We start with an 87-residue helical minibinder that lays its second helix across a transcriptional repressor from Actinomycetota.

The target's sequence is MVTRAYAVAVNLEVELRTHGYRVTTARRVVWNILSATGEHLTAPTITSRVHAVDPSINSASVYRALTLFAELGLVRESRYDDASTWEPFHDDAAIHLVCSECGQVMHHDTELVPRLRRAIQVTTDFAPDEIDVRVSGRCDHCPAESST

The starting binder is GLMTAKDFDKALQRKEKRYGKSEEFYNKAFQLFVYYYELQNGGKIPDPDDPKDMKKMKKLFKKLKKKAVKKGGSEKLYDELYKKLFN

Co-folded model of the target and the binder:
């Protein structure tokens, strides 16, 4: 599992500090639980295991850790029927720019895709597994229409 | 546009219908509350691991409960949610 192996190598402190977040006890405990297993875990299992480690961690802190990790692309939430599973994940936040003239596909890294994911997850009951944003246009290598 | 207490309660009811009163429901309800908080506070996302933010969240939740119950929301549901999330 390349994605899981990559996520296990993630330095949580560096990832959090780079994005302006504190490393808290709740975040370390939740991350350790997610990164120690190859299983996709549900919120009940994660919460139970967190409380087994430190019963003083409230549920709000557990839920915030999960959504924060998803926002940073460190975990993926996969919704299945009446439950969600959480797993380490290296989120691909790239937008695909497709030149309608030459067909070249370029990647544009952006934080807007994680923001769209969060908005959908919070305001609806839909859980996106993948968001694929394609933008059609004309690349720098192709002449403008008015230049013909 | 701000999310009203009525809008929040409608969304909360949809989540309860889908998930029941389960850990999944409480997680999704908290995410909804964080979004409500964010809209009320200029885009600031609260940190439950920060005592100042936790106090602000509790205060806003109590105001939200009062408004939602006035519009027909379940006081029992909001009390259960408060206890689960913040205790």
């Amino acid at each position: 599992m390349v994605t899981r192996a990559y996520a296990v190598a993630v330095n949580l402190e560096v990832e959090l500090r780079t994005h302006g977040y504190r490393v808290t006890t709740a975040r370390r405990v939740v991350w350790n639980i997610l990164s120690a297993t190859g299983e996709h875990l549900t919120a009940p299992t994660i919460t139970s295991r967190v409380h087994a480690v430190d019963p003083s961690i409230n549920s709000a802190s557990v839920y915030r850790a999960l959504t924060l990790f998803a926002e940073l692309g460190l975990v993926r939430e996969s919704r299945y029927d009446d439950a969600s599973t959480w797993e380490p994940f290296h989120d691909d936040a790239a937008i695909h720019l497709v030149c309608s003239e030459c067909g070249q596909v370029m990647h544009h890294d952006t934080e807007l895709v994680p923001r769209l994911r969060r908005a959908i997850q919070v305001t609806t009951d839909f859980a996106p597994d993948e968001i694929d944003v394609r933008v059609s246009g004309r690349c720098d290598h192709c002449p403008a229409e008015s230049s013909t | 546009g701000l999310m009203t207490a009525k809008d929040f309660d409608k969304a909360l009811q949809r989540k309860e219908k889908r998930y029941g009163k389960s850990e999944e429901f409480y997680n999704k309800a908290f995410q909804l509350f964080v979004y409500y908080y964010e809209l009320q506070n200029g885009g600031k996302i609260p940190d439950p691991d920060d005592p100042k933010d936790m106090k602000k969240m509790k205060k806003l939740f109590k105001k939200l409960k009062k408004k939602a119950v006035k519009k027909g929301g379940s006081e029992k549901l909001y009390d259960e949610l408060y206890k689960k999330l913040f205790n």

That helix rests on a helical patch of the target around Ala60, Tyr63 and Arg64, and reaches the strands beside it. The loop that follows approaches the target's Arg22 and Arg27, while the binder's first and fourth helices touch at the edges. All structures and effects on binding here are computed predictions, and none is measured. Each round makes substitutions in the best binder so far, which we call the reference.

We begin with isoleucine in place of Phe30, a second-helix residue lying against the target's Ala60, Tyr63 and Arg64. Predicted binding is much weaker, and the model cannot place the binder with confidence. Isoleucine is still hydrophobic, but it probably cannot cover the surface that a flat ring does.

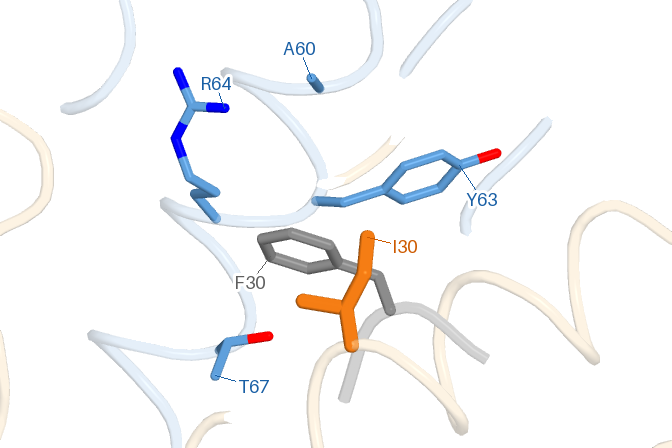
Isoleucine (orange) in place of Phe30 (gray), with the target's Ala60, Tyr63, Arg64 and Thr67 in blue. Here and below, any dashes link polar atoms that lie close in one sampled model; some don't hold up in repeat predictions, and the text doesn't count them.

Round two puts lysine in place of Arg14, which only grazes the target's Thr123 and Asp125 from the first helix. Predicted binding is essentially unchanged, so we keep the reference. Lysine forms a salt bridge with Asp125, but a charge pair at the rim may gain little over contact with water.

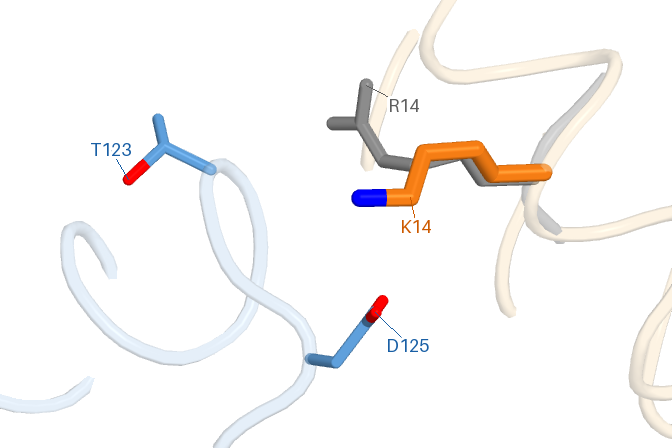
Lysine in place of Arg14, beside the target's Thr123 and Asp125.

Next comes asparagine in place of Pro48, a loop residue nestled against the target's Ala60, Ser61 and Arg64. This is predicted to weaken binding sharply. No reliable pose emerges. Proline offers a compact nonpolar surface and restrains the backbone, and asparagine likely gives up both.

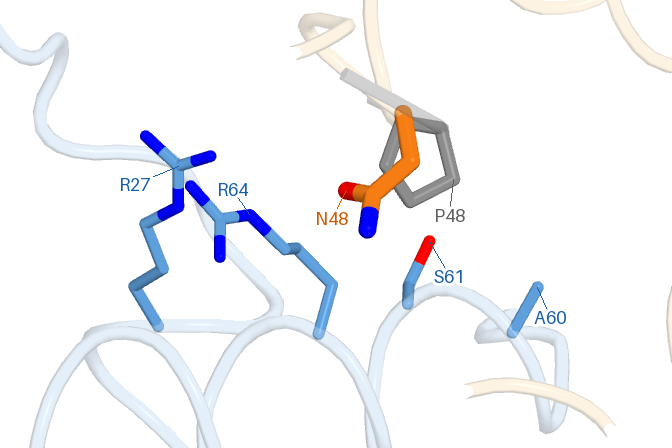
Asparagine in place of Pro48, overlaid on the earlier pose near the target's Arg27, Ala60, Ser61 and Arg64.

In the same loop, we try methionine in place of Pro46, which just brushes the target's Arg64. Predicted binding is again far weaker, with no dependable pose. So slight a contact does not explain the loss; perhaps this proline holds the loop in shape.

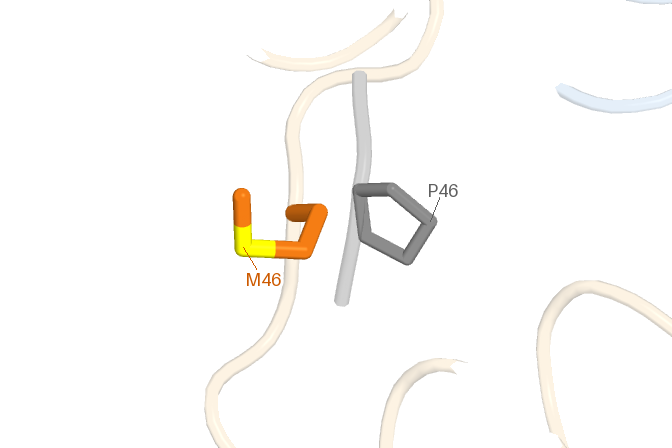
Methionine in place of Pro46, overlaid on the earlier pose, with no target residue near enough to show.

Round five combines tyrosine in place of Phe30 with leucine in place of Lys84. The phenylalanine covers the target's Ala60, Tyr63 and Arg64, and the lysine, in the fourth helix, hydrogen-bonds through its backbone to the target's Ser59. Predicted binding is weaker, and the placement is uncertain. The added hydroxyl may fit the patch poorly, though we cannot separate its effect from the leucine's.

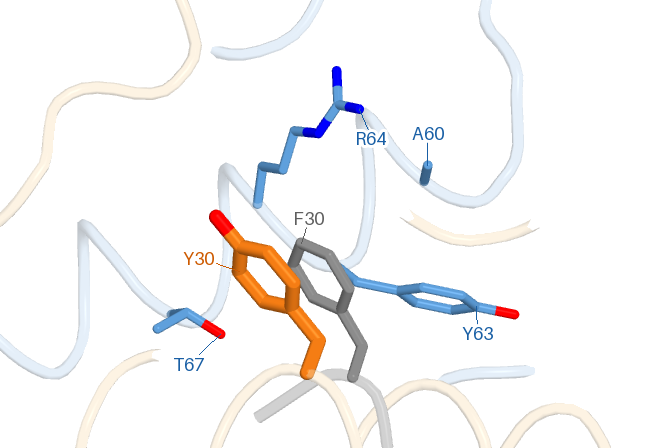
Tyrosine in place of Phe30, with the target's Ala60, Tyr63, Arg64 and Thr67.

Now take aspartate in place of Glu24, early in the second helix, where glutamate leans on the target's Ala83 and Ser84 and hydrogen-bonds to the Ser84 backbone. Predicted binding is stronger, and this becomes the reference. Aspartate keeps the hydrogen bond and sheds the packing. The binder's Tyr19 now lies against the target's Arg79, and its Lys28 no longer sits close to that like charge. The shorter side chain plausibly lets this edge settle more comfortably.

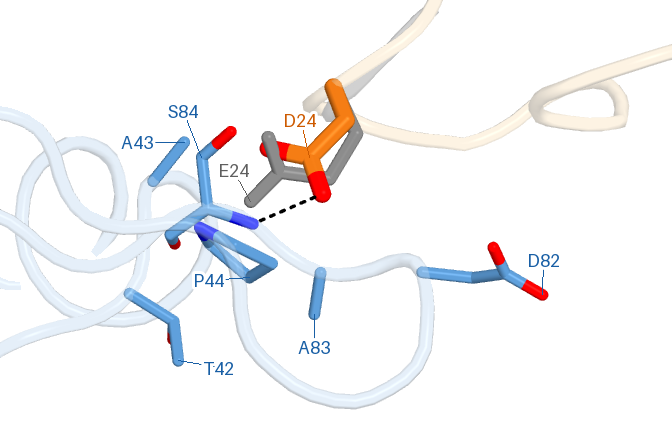
Aspartate in place of Glu24, near the target's Pro44, Asp82, Ala83 and Ser84.

Round seven makes the opposite exchange in the loop, glutamate in place of Asp49. The aspartate hydrogen-bonds to the target's Thr24 and Ser61, pairs with Arg27, and reaches Arg22 through its backbone. The substitution is predicted to weaken binding greatly. Glutamate still touches Thr24 and Ser61, but of those polar links only the one to Thr24 survives, and the fourth helix loses its backbone bonds to the target's Ser59 and Ala60. The extra carbon seems to push the carboxylate out of register.

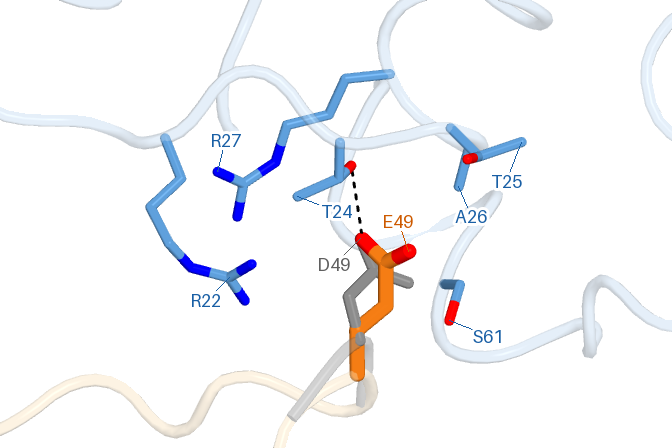
Glutamate in place of Asp49, among the target's Arg22, Thr24, Arg27 and Ser61.

We then pair lysine in place of Asp50, a loop residue skimming the target's Arg22, with glutamine in place of Lys84, whose backbone bonds to the target's Ser59. Predicted binding is much weaker. The new lysine brings a positive charge up against Arg22, and the glutamine loses the Ser59 bond. Either could be costly, and a new hydrogen bond from the binder's Lys15 to the target's Thr124 does not compensate.

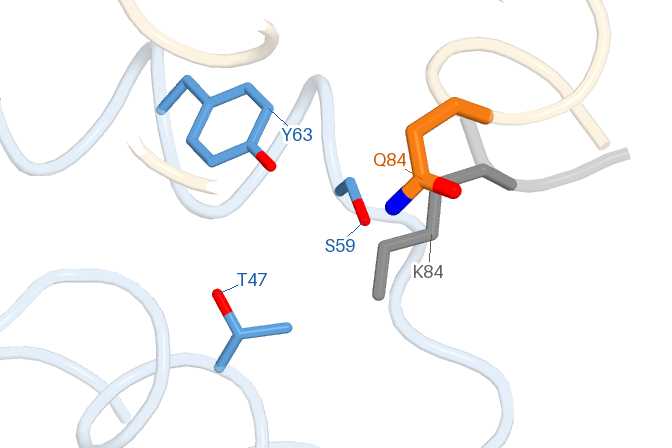
Glutamine in place of Lys84, near the target's Thr47, Ser59 and Tyr63.

Round nine brings valine in place of Glu23 and isoleucine in place of Leu85. From the second helix, Glu23 lies along the target's Ala43 and Pro44 and hydrogen-bonds to Thr47 and Tyr63. Leu85, in the fourth, touches Tyr63 and bonds backbone to backbone with the target's Ala60. Together they are predicted to weaken binding. Valine retains only the packing on Ala43 and Pro44, and isoleucine only the backbone bond. Both withdraw from Tyr63, so they may share the blame.

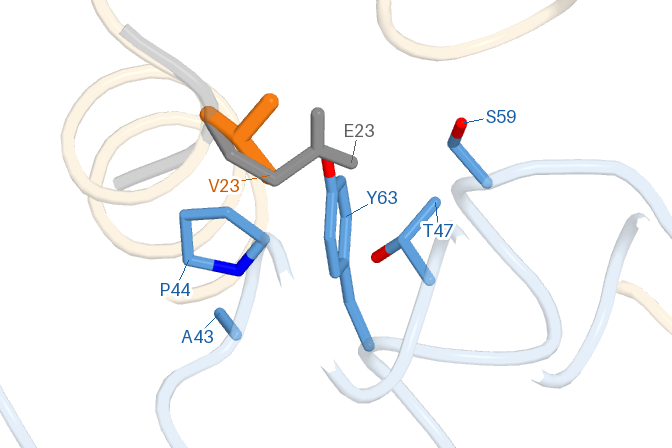
Valine in place of Glu23, with the target's Ala43, Pro44, Thr47 and Tyr63.

Next we have alanine in place of Pro48 and valine in place of Phe86, in the fourth helix. Both original residues rest on the target's Ala60, and the proline also meets Ser61 and Arg64. Predicted binding is far weaker, and no trustworthy pose is found. Shrinking both probably leaves Ala60 poorly covered, although their separate effects are unknown.

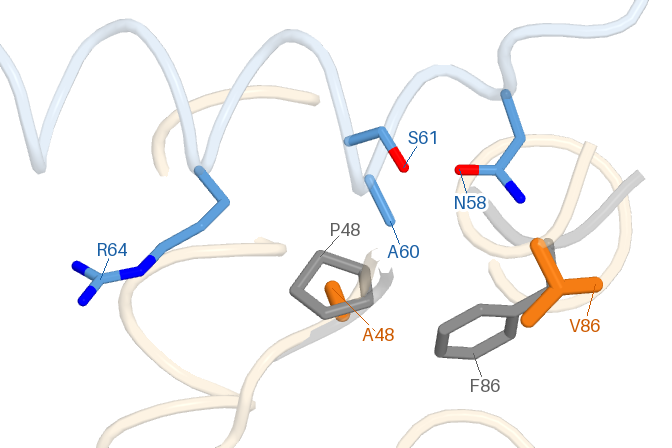
Alanine in place of Pro48 and valine in place of Phe86, overlaid on the earlier pose by the target's Asn58, Ala60, Ser61 and Arg64.

Round eleven tests arginine in place of Lys28, the second-helix partner of the target's Glu77, with asparagine in place of Lys84, the backbone partner of its Ser59. The pair is predicted to weaken binding substantially. Arginine hydrogen-bonds to the target's Ser84, but loses the Glu77 salt bridge and crowds the positive Arg79. Asparagine loses the Ser59 bond. Repulsion is a plausible cause, though it is not isolated here.

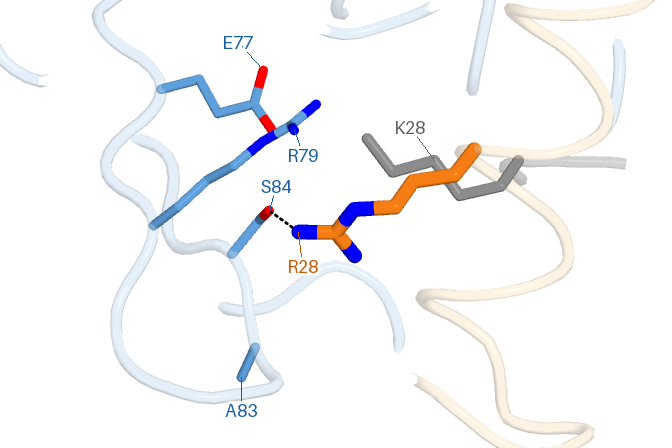
Arginine in place of Lys28, near the target's Glu77, Arg79, Ala83 and Ser84.

Consider now arginine in place of Glu23, together with glutamate in place of Asp47. Glu23 bonds to the target's Thr47 and Tyr63, while Asp47, in the loop, forms salt bridges with its Arg22 and Arg27. Predicted binding is much weaker, and the model settles on no convincing arrangement. Reversing the charge at position 23 is the more drastic change and the likelier cause, but this round alone cannot tell us.

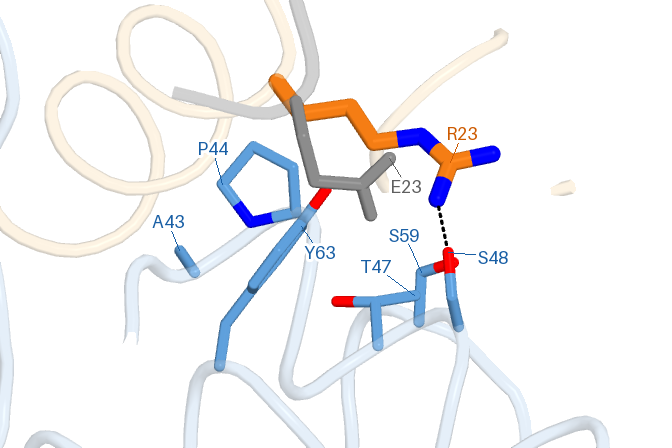
Arginine in place of Glu23, beside the target's Ala43, Pro44, Thr47 and Tyr63.

In the first helix, round thirteen puts arginine in place of Tyr19, which lies against the target's Arg79. Predicted binding is weaker. The arginine finds a salt bridge with the target's Asp125, but it also trades a neutral ring for a like charge beside Arg79, which apparently costs more.

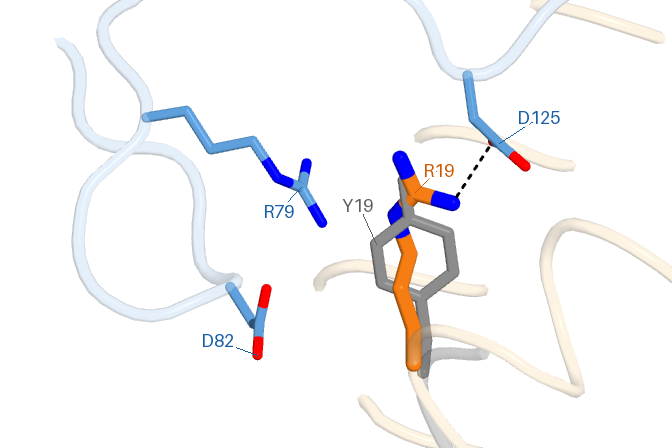
Arginine in place of Tyr19, with the target's Arg79, Asp82 and Asp125.

Then come two neighbors, glutamine in place of Glu23 and proline in place of Asp24. The former residue hydrogen-bonds to the target's Thr47 and Tyr63, the latter to its Ser84 backbone. This is predicted to weaken binding severely, leaving the pose unresolved. Both negative charges disappear, and proline has no side-chain group to bond with Ser84; either substitution could be responsible.

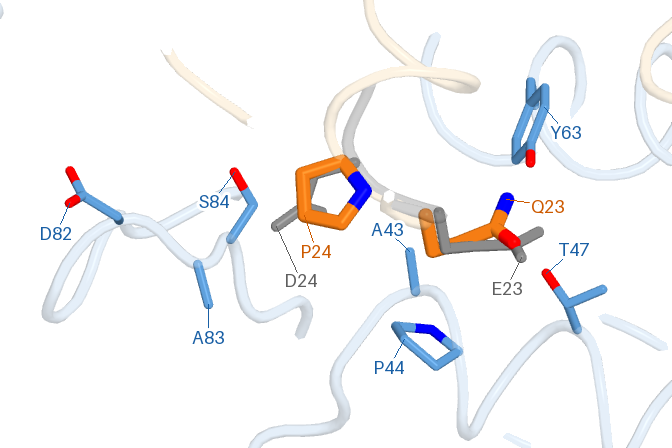
Glutamine in place of Glu23 and proline in place of Asp24, overlaid on the earlier pose near the target's Pro44, Thr47, Tyr63 and Ser84.

Round fifteen tries leucine in place of Asn27, which touches the target's Tyr63 from the second helix. Predicted binding is stronger, and we carry the leucine forward. It keeps Tyr63 and also reaches the target's Trp86. Asparagine was making no hydrogen bond to the target here, so a nonpolar side chain likely suits these aromatic neighbors better.

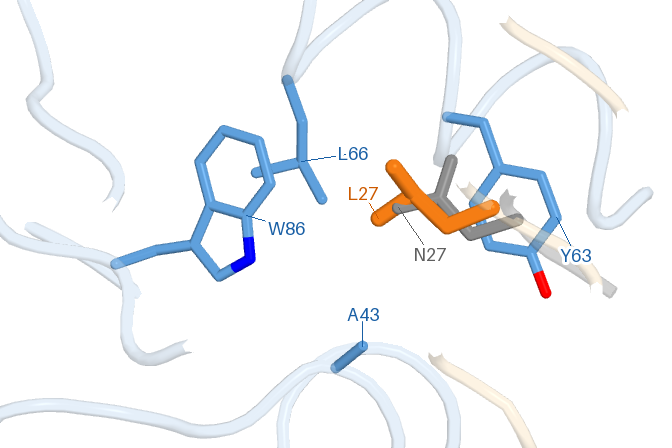
Leucine in place of Asn27, among the target's Ala43, Tyr63, Leu66 and Trp86.

Now we test aspartate in place of Glu23 on its own, at the site spanning the target's Ala43, Pro44, Thr47 and Tyr63. Predicted binding is far weaker. Aspartate touches only Pro44 and makes neither hydrogen bond. Since the charge is the same, reach appears to be what is missing.

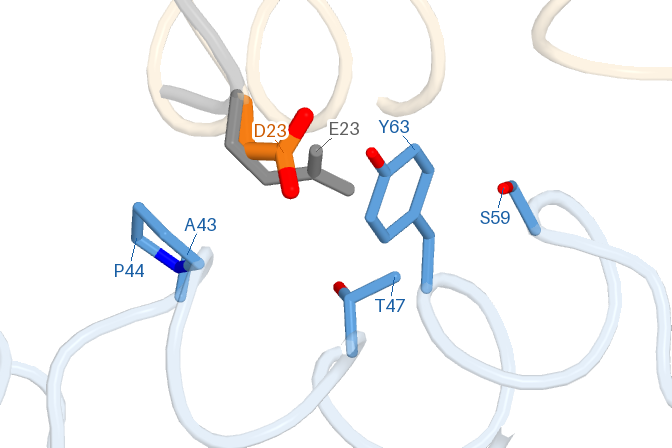
Aspartate in place of Glu23, near the target's Ala43, Pro44, Thr47 and Tyr63.

Round seventeen joins tryptophan in place of Arg18 with glutamate in place of Asp47. In the current reference, Arg18 in the first helix touches the target's Asp125 and sits near its positive Arg79, while Asp47 pairs with its Arg22 and Arg27. The combination is predicted to strengthen binding and becomes the reference. Tryptophan makes no lasting contact, but the repulsion is gone, and the binder's Asp24 gains a salt bridge with Arg79. Glutamate keeps Arg27 and exchanges Arg22 for the target's Arg64, while the binder's Asp49 also lets go of Arg22. Either substitution may account for the gain. Glutamate's presence here also points toward Arg23 as the trouble in round twelve.

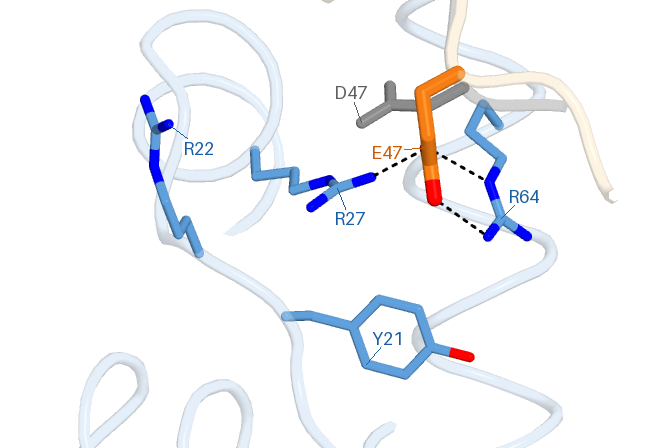
Glutamate in place of Asp47, with the target's Tyr21, Arg22, Arg27 and Arg64.

We next combine aspartate in place of Glu23, the partner of the target's Thr47 and Tyr63, with glutamate in place of Leu60, a third-helix residue with no stable target contact. Predicted binding is weaker. Aspartate again reaches only Pro44, and the new glutamate stays off the interface, so the missing hydrogen bonds are the likely reason.

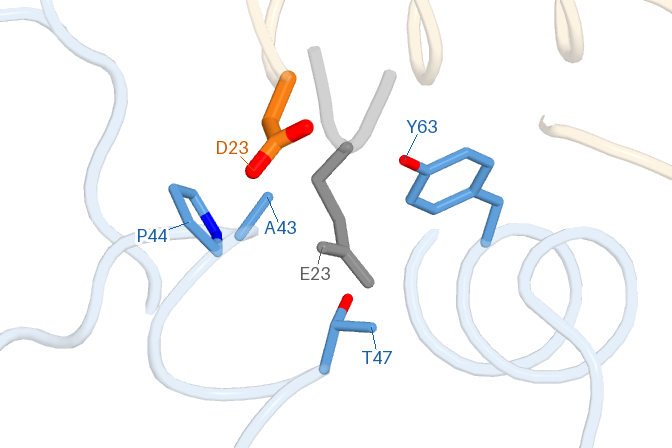
Aspartate in place of Glu23, beside the target's Ala43, Pro44, Thr47 and Tyr63.

Round nineteen puts lysine in place of Glu38, late in the second helix. This glutamate paired with the target's Arg118 at the start but now has no consistent partner. The substitution is predicted to weaken binding greatly. Lysine forms a salt bridge with the target's Glu71, and the binder shifts. Despite some new contacts, its Glu23 loses the bond to the target's Thr47 and its Asp24 loses Arg79. The new pairing may pull the binder away from a better fit.

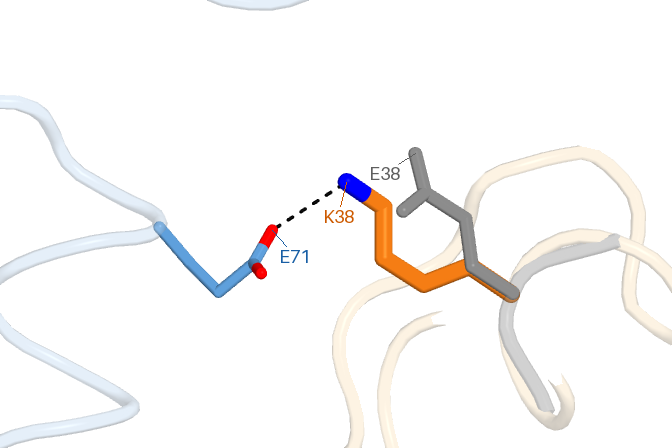
Lysine in place of Glu38 near the target's Glu71, with the old binder overlaid on the new pose.

The best design overall is the one from round seventeen, carrying Trp18, Asp24, Leu27 and Glu47. Its predicted binding is much stronger than the starting design's, and its interface is modelled with confidence.

Its sequence is GLMTAKDFDKALQRKEKWYGKSEDFYLKAFQLFVYYYELQNGGKIPEPDDPKDMKKMKKLFKKLKKKAVKKGGSEKLYDELYKKLFN

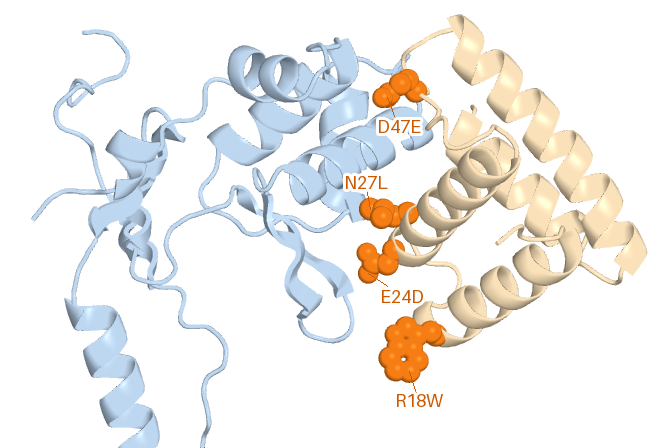
The final complex, with the target pale blue, the binder pale orange and the substituted side chains as orange spheres.

So what does this target want? The predictions favor nonpolar cover around its Ala60, Tyr63 and Trp86, supplied by the binder's Phe30, Leu27 and Pro48, with Tyr26, Leu85 and Phe86 alongside. Around that core they favor acids of the proper length: glutamate at binder position 23 to reach Thr47 and Tyr63, aspartate at 24 for Ser84 and Arg79, and aspartate at 49 for Thr24, Arg27 and Ser61. Glutamate at 47 suits the target's Arg27 and Arg64, though it was never tested alone. The best design also keeps Lys28 paired with the target's Glu77, Tyr19 against its Arg79, and the fourth helix's backbone bonded to its Ser59 and Ala60.

The predictions argue against placing positive charge near the target's Arg79, and possibly its Arg22, and against replacing the binder's loop prolines or shrinking its central ring. They also give no reason to chase new salt bridges at the rim, which here bring no predicted gain and can come with the loss of better contacts.